User: What chemical problem does this site on a phage head protein from an unclassified Pseudomonas pose for an 85-residue minibinder?

Target: MQSPPCRRWLASHDPFWPRIDLTTLRHALDLCPSVSDVRLELATRVAVDHVAQDLAHWRKVLREQGYRYLEDLPVATDKQPGLACTYLRAVQVQTRQLLQRGFDSAAEVSHE

Starting binder: NRELEEEARELEELYKKAERIVNEIDFEELAKLDEDEIMKKLEKIVDEKAEGNPRFRRILRDMLFYYAEKVYLKAQIAKFANLLQ

This is the structural model for those sequences.
Amino acid sequence: MQSPPCRRWLASHDPFWPRIDLTTLRHALDLCPSVSDVRLELATRVAVDHVAQDLAHWRKVLREQGYRYLEDLPVATDKQPGLACTYLRAVQVQTRQLLQRGFDSAAEVSHE
Amino acid sequence: NRELEEEARELEELYKKAERIVNEIDFEELAKLDEDEIMKKLEKIVDEKAEGNPRFRRILRDMLFYYAEKVYLKAQIAKFANLLQ
């Protein structure tokens, strides 16, 4: 067994946000085998936190209206993907950037 | 390792270059379009700005799509929340 089954899913601290399938994410990112499962999970957790922070206000508003999960929000048309898909793509892209650039949140890094 | 330090420096400069391009884009206006139209406009920007550098193309595309997806998600959630009020 090449990866632990218990590490397949990453849940956000708030259940409003969909769980991230780390196996699917690794595949979509086409990661070098040298990128450990721990490093992937850490980068994904940071990406999830970033998106969740940016939208925390609207999450609170929707919860007060009775919407407990992002997938409870209606999809506009069959031609548009659901918001869960949009969220997953944002997490995917942010995770790739974190893995490539590093987790350092310093805005400016001088190399002089 | 000197080679690794030079590679890291070159990569960071590509990220800064991509950030300058991204900062010129009004993602709030872009997010008003249908998602398919957003994707098409972003791919055109990538094609025009990538300068034939595959590594820079990947960095720029990832950064553009990250901000676009996040702003679009925010706009759709906000629109739905406002309809409930």
């Amino acid at each position: 067994m090449q990866s632990p089954p218990c590490r397949r899913w990453l849940a956000s601290h708030d259940p409003f946000w969909p769980r991230i399938d780390l196996t699917t994410l690794r595949h979509a990112l086409d990661l070098c085998p040298s990128v450990s499962d721990v490093r992937l999970e850490l980068a994904t957790r940071v990406a999830v936190d970033h998106v969740a922070q940016d939208l925390a206000h609207w999450r609170k508003v929707l919860r007060e209206q009775g919407y407990r999960y992002l997938e409870d929000l209606p999809v506009a048309t069959d031609k548009q993907p659901g918001l869960a898909c949009t969220y997953l793509r944002a997490v995917q892209v942010q995770t790739r950037q974190l893995l490539q650039r590093g987790f350092d949140s310093a805005a400016e890094v001088s190399h002089e | 390792n000197r080679e690794l330090e030079e590679e890291a420096r070159e990569l960071e400069e590509l990220y800064k270059k991509a950030e300058r391009i991204v900062n010129e884009i009004d993602f709030e206006e872009l997010a008003k379009l249908d998602e398919d139209e957003i994707m098409k406009k972003l791919e055109k920007i990538v094609d025009e700005k990538a300068e034939g550098n595959p590594r820079f193309r990947r960095i720029l595309r990832d950064m553009l799509f990250y901000y676009a997806e996040k702003v679009y998600l925010k706009a759709q959630i906000a629109k739905f929340a406002n309809l409930l009020q």

Advisor: The binder has to cover a mostly helical surface that mixes oily side chains with charged ones. Its fourth helix runs from the target's Arg96, past Asp54, to a hydrophobic patch around Trp58 and Leu62, while its first helix offers glutamates to the target's Arg101. All structures and binding changes here are computed, not measured in the lab.

User: Taking that design as the baseline, estimate whether E69F with A81L improves, impairs or maintains binding.

Advisor: It likely improves binding greatly, and this mutant becomes the baseline. The binder's Phe69 gives up glutamate's salt bridge to the target's Arg89 but still lies against Thr86, Arg89 and Ala90. Binder Leu81 extends beyond the target's Trp58, alanine's only partner, to Val61 and Leu62. Burying more nonpolar surface probably outweighs the lost charge pair, though either substitution could supply the gain.

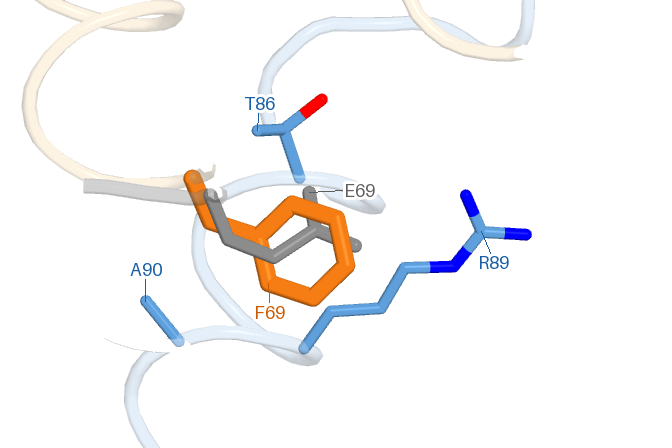
E69F beside the target's Thr86, Arg89 and Ala90, with the old side chain gray, the new one orange and target residues blue. Dashes in these pictures mark polar contacts in a single prediction; only those that persist from model to model count as bonds in the text.

User: True or false: K74Y with F80Y would cost the binder some binding.

Advisor: True, a large loss is predicted. Binder Tyr74 meets the target's Leu55 and Trp58 as lysine does. Binder Tyr80 gains a hydrogen bond to the target's Tyr67 but loses Leu62. Its hydroxyl may pull the ring from a snug hydrophobic seat, although Tyr74 could also contribute.

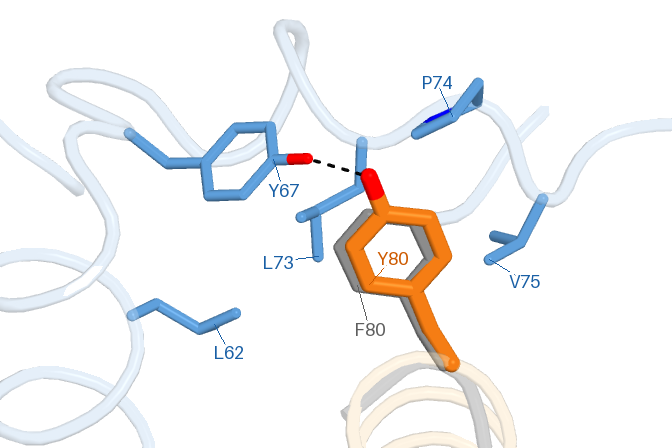
F80Y among the target's Leu62, Tyr67, Leu73 and Pro74.

User: Will the target be bound less tightly after Y15W, F27M, D62E and A78E?

Advisor: Yes, much less tightly, by prediction. Binder Glu62 keeps aspartate's salt bridge to the target's Arg96 but lets go of Val93 and Gln97. Binder Glu78 hydrogen-bonds to the target's Trp58, placing a charge by the oily patch, and binder Leu81 loses that ring. Both changes plausibly hurt. Binder Trp15 adds contact with the target's Gln97, and position 27 stays off the interface.

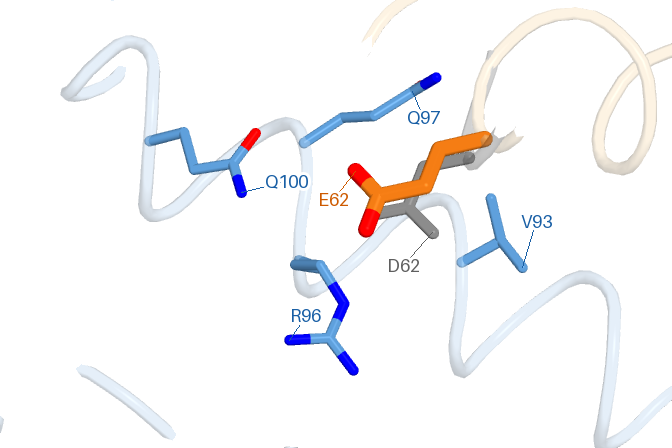
D62E near the target's Val93, Arg96 and Gln97.

User: Rate Y67P with F80L as a modification to binding.

Advisor: Harmful, most likely. Binder Leu80 retains the target's Leu73 and Pro74 but misses Leu62 and Tyr67, which phenylalanine reaches. Binder position 67 has no stable target contact either way, yet proline lacks a backbone NH and could disturb the main binding helix.

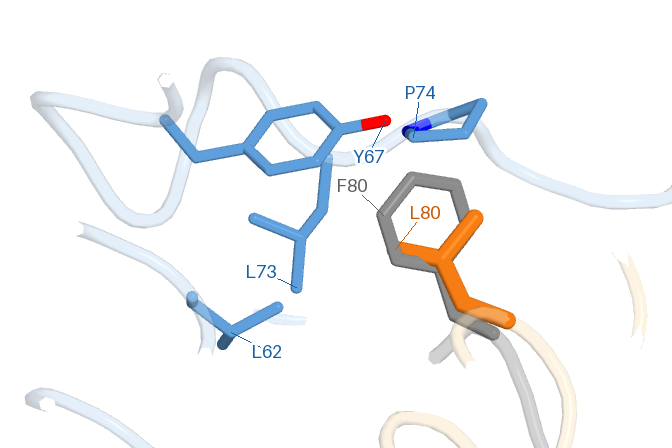
F80L with the target's Leu62, Tyr67, Leu73 and Pro74.

User: If we introduced F27Y and K70P, should we expect the binder to improve?

Advisor: No, expect a steep decline. The mutant cannot be placed reliably on the target, so its contacts are unknown. Proline removes the salt bridge from binder Lys70 to the target's Asp54 and may kink the helix. Binder Phe27 has no regular target contact, so any effect there is probably indirect.

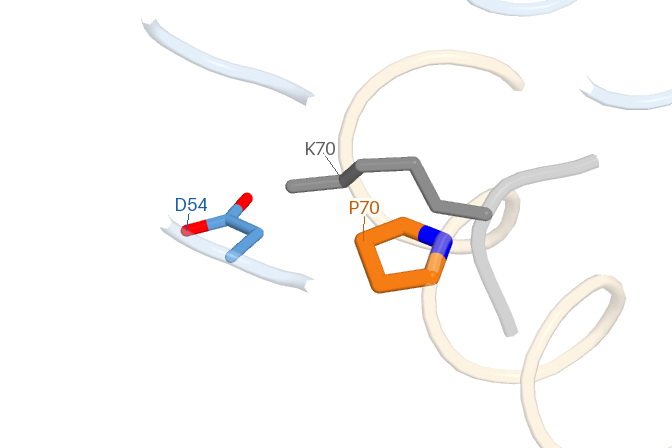
K70P and the target's Asp54.

User: Is L11V with Y67F an upgrade?

Advisor: No, more of a predicted sidegrade, so the baseline stays. Binder Leu11 only grazes the target's Gln100, and valine similarly grazes Asp104 and Glu108. Binder position 67 remains out of contact. A new hydrogen bond from binder Tyr15 to the target's Asp104 brings no evident benefit.

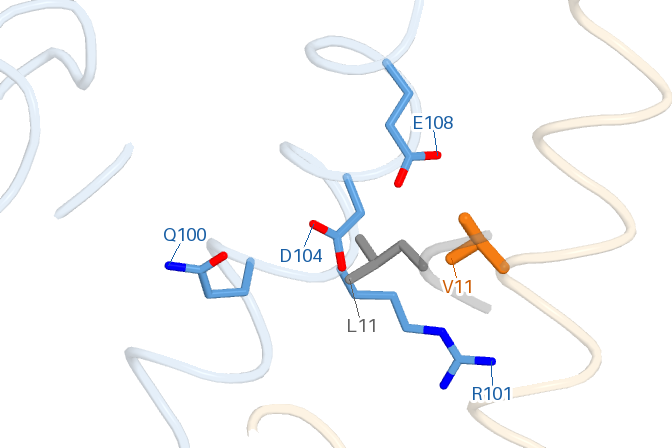
L11V near the target's Gln100, Asp104 and Glu108.

User: What is your estimate for E12S with K70Q?

Advisor: It likely impairs binding severely. Binder Ser12 loses glutamate's salt bridge to the target's Arg101, and binder Gln70 offers the target's Asp54 a neutral hydrogen bond in place of lysine's charge. Weaker charge pairing is a reasonable explanation, though the two losses cannot be separated.

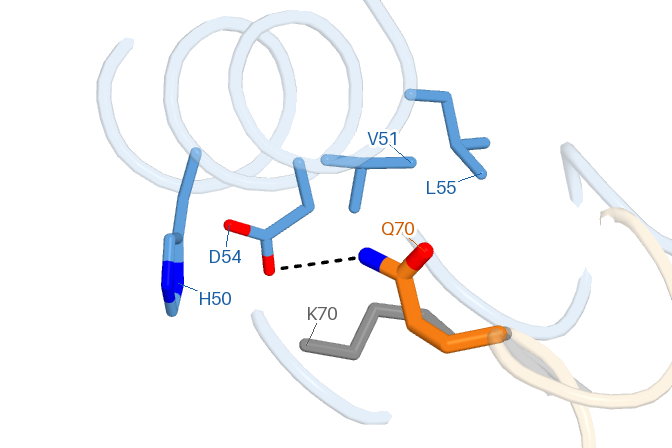
K70Q beside the target's Asp54 and Leu55.

User: True or false: L73V with A78M would give up some binding.

Advisor: True, much is expected to be lost. Binder Leu73 nestles among the target's Leu55, Leu83 and Tyr87, whereas the shorter valine reaches only Leu55, probably leaving a gap. Binder Met78 finds no partner beyond the target's Trp58, which alanine already touches.

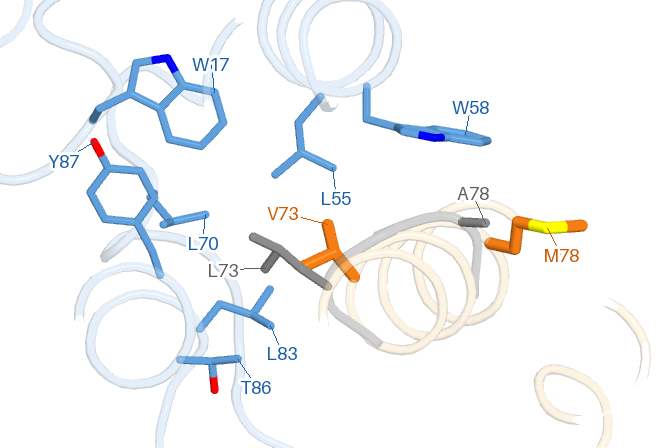
L73V and A78M with the target's Leu55, Trp58, Leu83 and Tyr87.

User: Will the hold on the target be looser after Y15F and M63K?

Advisor: No, it is predicted to be tighter, and this becomes the baseline. Binder Phe15 keeps tyrosine's contact with the target's Arg101 and adds Gln97. Binder Lys63 hydrogen-bonds to that same glutamine, which methionine only brushes. Closer engagement of Gln97 may outweigh bringing lysine near the positive Arg101.

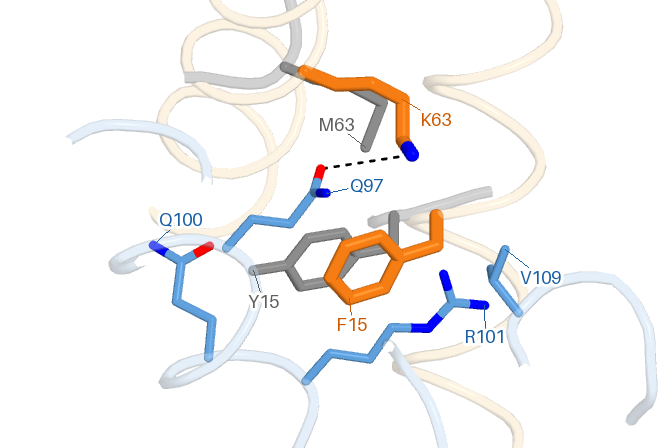
Y15F and M63K around the target's Gln97 and Arg101.

User: How would you rate E35L, R58G, V71A and I77F together?

Advisor: Beneficial, most likely, and all four pass into the baseline. Binder Ile77 touches the target's Trp58 and Leu62, while phenylalanine also reaches Trp17, Leu70, Leu73 and Leu83, apparently filling a hydrophobic pocket. Binder Gly58 removes a positive charge from beside the target's Arg96. Binder Leu35 sacrifices a hydrogen bond to the target's Thr86 and a salt bridge to Arg89, and position 71 makes no contact. Phe77 is an appealing explanation, but it is not tested alone.

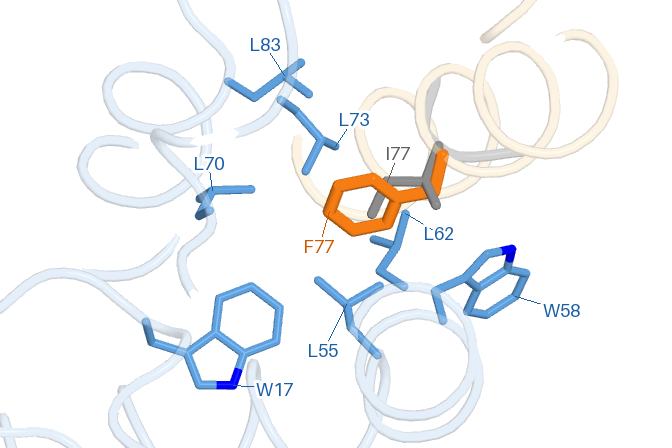
I77F among the target's Trp17, Trp58, Leu62, Leu70, Leu73 and Leu83.

User: Should we expect an improvement from Y72Q with L73F?

Advisor: No, expect a large decline. Binder Gln72 loses tyrosine's hydrogen bond to the target's Gln80. Binder Phe73 trades the target's Thr86 and Tyr87 for Trp58 and Leu70, perhaps crowding the pocket that binder Phe77 occupies. Farther away, polar links to the target's Gln97 and Arg101 break.

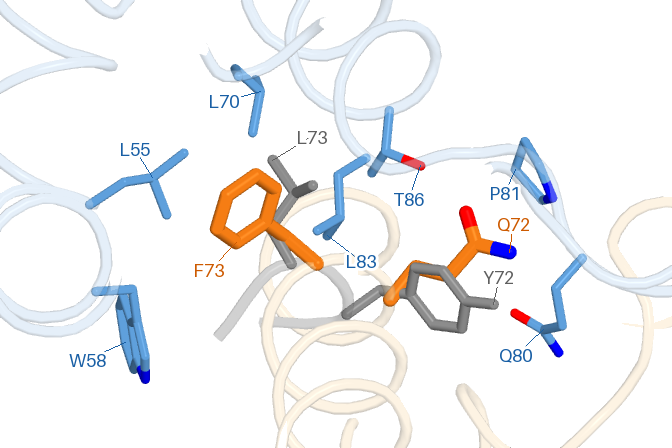
L73F and Y72Q near the target's Trp58, Leu70, Gln80 and Thr86.

User: Would R55Y with L73Q be an upgrade?

Advisor: No, a major downgrade is predicted. Binder Gln73 hydrogen-bonds to the backbone of the target's Leu83 and keeps Tyr87, but loses leucine's nonpolar contacts with Leu55, Leu83 and Thr86. An amide seems a poor match for this oily spot. Binder Tyr55 gains a hydrogen bond to the target's Asp104, which arginine does not engage, without rescuing the mutant.

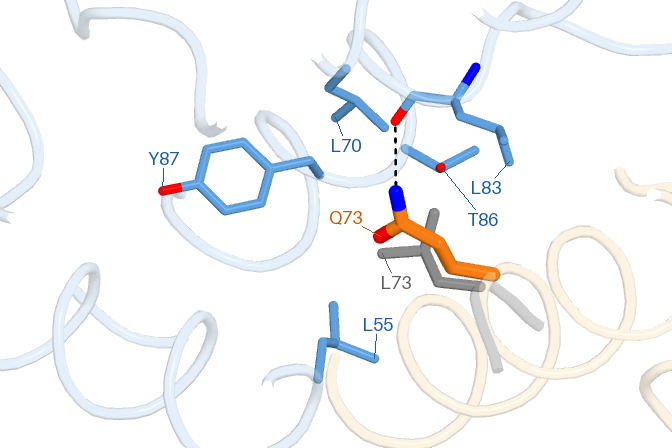
L73Q among the target's Leu55, Leu83, Thr86 and Tyr87.

User: Estimate the effect on binding of E12A, F69L, K70R and F77L.

Advisor: They likely impair it greatly. Binder Leu77 holds only the target's Trp58, vacating most of the pocket. Binder Ala12 cannot pair with the target's Arg101, and binder Glu19 loses its bridge there too. These are the likelier causes, since binder Leu69 and Arg70 keep their predecessors' partners, including the salt bridge to the target's Asp54.

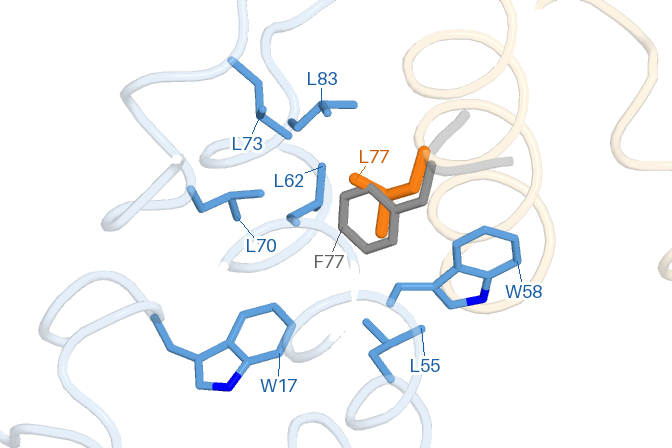
F77L with the target's Trp17, Trp58, Leu62 and Leu83.

User: True or false: E19L with F69Y would cost some binding.

Advisor: False, binding is predicted to be retained, and the baseline stands. Binder Leu19 exchanges a salt bridge to the target's Arg101 for contact with His111. Binder Tyr69 keeps the target's Thr86, Arg89 and Ala90 and adds Val93. Either both are tolerated or their effects cancel.

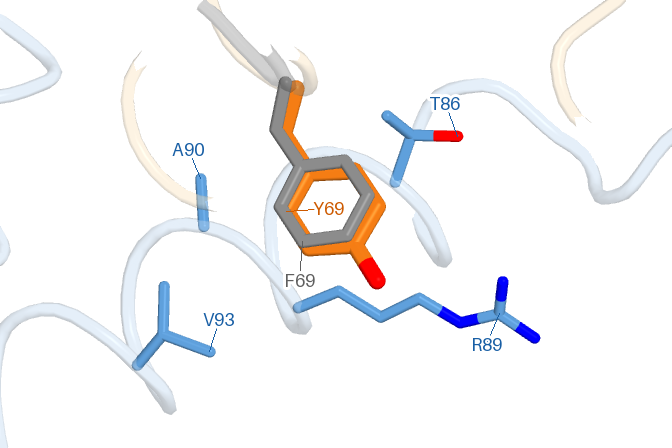
F69Y against the target's Thr86, Arg89, Ala90 and Val93.

User: Will the target be bound less tightly after L4Y, E12D, L73E and F80Y?

Advisor: Yes, far less tightly in the prediction. Binder Glu73 loses the target's Leu83 and puts a charge among nonpolar neighbors, which is usually costly. Binder Tyr80 shifts toward the target's Leu83, leaving Leu62, Tyr67 and Leu73. Binder Asp12 keeps its charge but seems too short to reach the target's Arg101. Binder Tyr4 gains contact with the target's Phe103 and Ala107, without making up the difference.

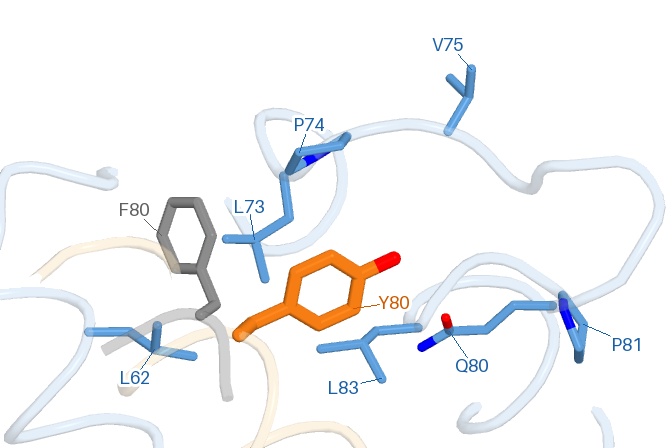
F80Y near the target's Leu62, Leu73, Pro74 and Leu83.

User: Rate the combination of L4Y, L73W, F77E and A78M.

Advisor: Harmful, most likely. Binder Glu77 hydrogen-bonds to the target's His57 and keeps Trp58 but abandons the rest of the pocket. Binder Trp73 loses the target's Leu83 and Tyr87, gaining Val51, Ala90 and a hydrogen bond to Thr86. Binder Tyr4 and Met78 find no lasting partners. The whole binder shifts on the target, so these new contacts may reflect a different, poorer fit.

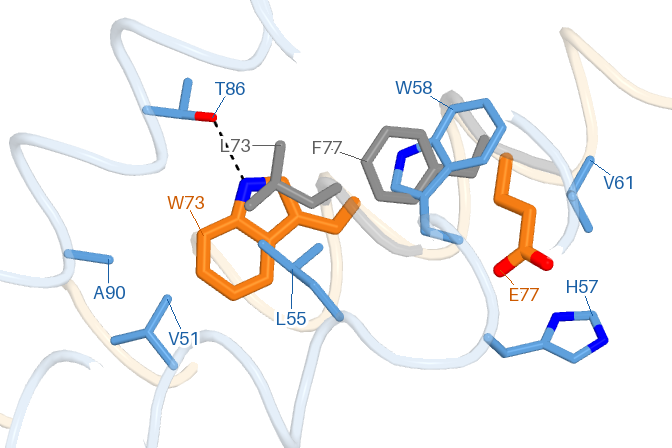
L73W and F77E with the target's Val51, His57, Trp58 and Thr86.

User: If we introduced L11I and Y66F, should the binder improve?

Advisor: No, expect no meaningful change, so neither is kept. Binder Phe66 preserves tyrosine's contacts with the target's Ala90, Val93 and Gln94 and adds His50 and Val51, suggesting the hydroxyl is dispensable. Binder Ile11 remains peripheral, and binder Lys74 loses a salt bridge to the target's Asp54.

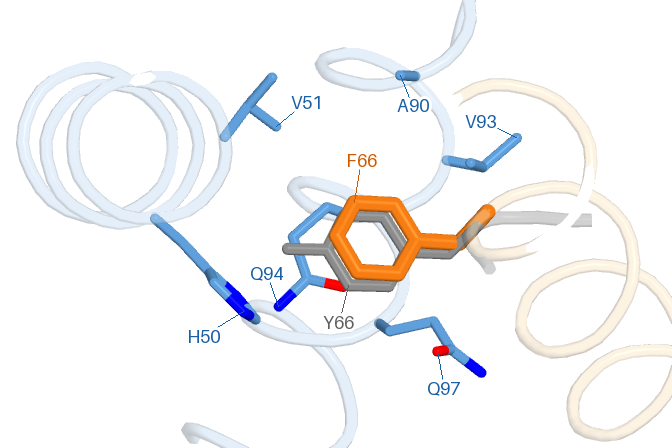
Y66F among the target's His50, Val51, Ala90, Val93 and Gln94.

User: Is D34A with A78G an upgrade?

Advisor: No, a sidegrade by prediction, leaving the baseline unchanged. Binder Asp34, in a loop, only skims the target's Gln80, and alanine drops that contact. At binder position 78, alanine and glycine both just brush the target's Trp58. There seems little to lose at either position.

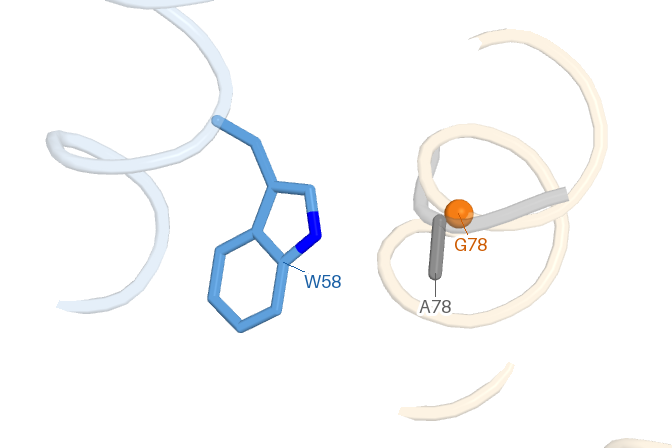
A78G beside the target's Trp58.

User: Estimate whether I59D, Y66L, F77V and F80Y improve, impair or maintain binding.

Advisor: They likely impair it heavily. Binder Val77 reaches only the target's Trp58 and Leu62, while binder Tyr80 loses Leu62 and Tyr67 and picks up Leu83. Poorer coverage of this patch probably matters, and the binder's salt bridges to the target's Arg101 also disappear. Binder Leu66 keeps tyrosine's partners, and Asp59, like isoleucine, stays at the margin.

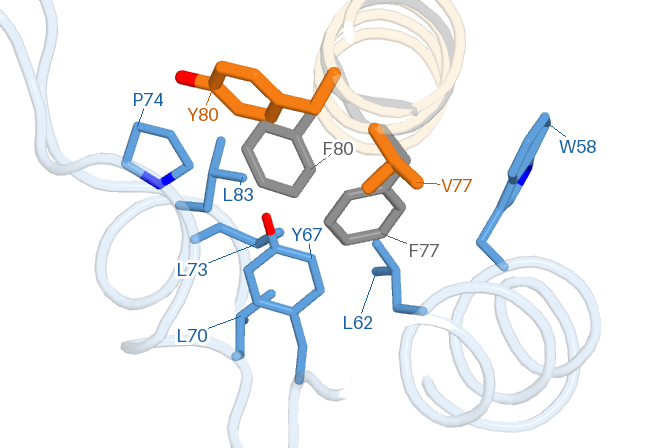
F77V and F80Y with the target's Trp58, Leu62, Tyr67 and Leu83.

User: Which design comes out best overall?

Advisor: The standing baseline, carrying Y15F, E35L, R58G, M63K, E69F, V71A, I77F and A81L. It is predicted to bind far better than the starting design, with a confidently modelled interface.

Final binder: NRELEEEARELEELFKKAERIVNEIDFEELAKLDLDEIMKKLEKIVDEKAEGNPRFRGILRDKLFYYAFKAYLKAQFAKFLNLLQ

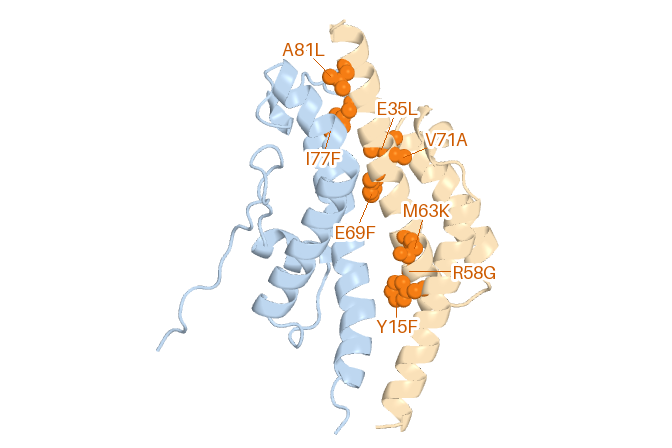
The final complex, with the target pale blue, the binder pale orange and side chains that differ from the start as orange spheres.

User: What does this target want from a binder?

Advisor: The predictions favor a well-fitted hydrophobic face on the fourth helix, though every mutant combines substitutions, so individual preferences are inferred. That means binder Phe77 in the pocket by the target's Trp17 and Trp58, binder Phe80 against the target's Leu62 and Tyr67, and binder Leu81 over the target's Val61 and Leu62. Binder position 73 appears to need leucine's shape, since mutants with smaller, aromatic or polar replacements all fare worse. Either phenylalanine or tyrosine seems to suit binder positions 66 and 69.

Around that face, they favor binder Glu12 paired with the target's Arg101, binder Asp62 with the target's Arg96, and binder Lys70 with the target's Asp54, plus binder Phe15 and Lys63 against the target's Gln97. Binder positions 11, 19 and 34 look more forgiving.

They disfavor proline within the binding helix, smaller side chains at binder position 77, tyrosine at 80, and charges pushed into the oily patch. A new hydrogen bond there does not appear to repay the hydrophobic contact it replaces.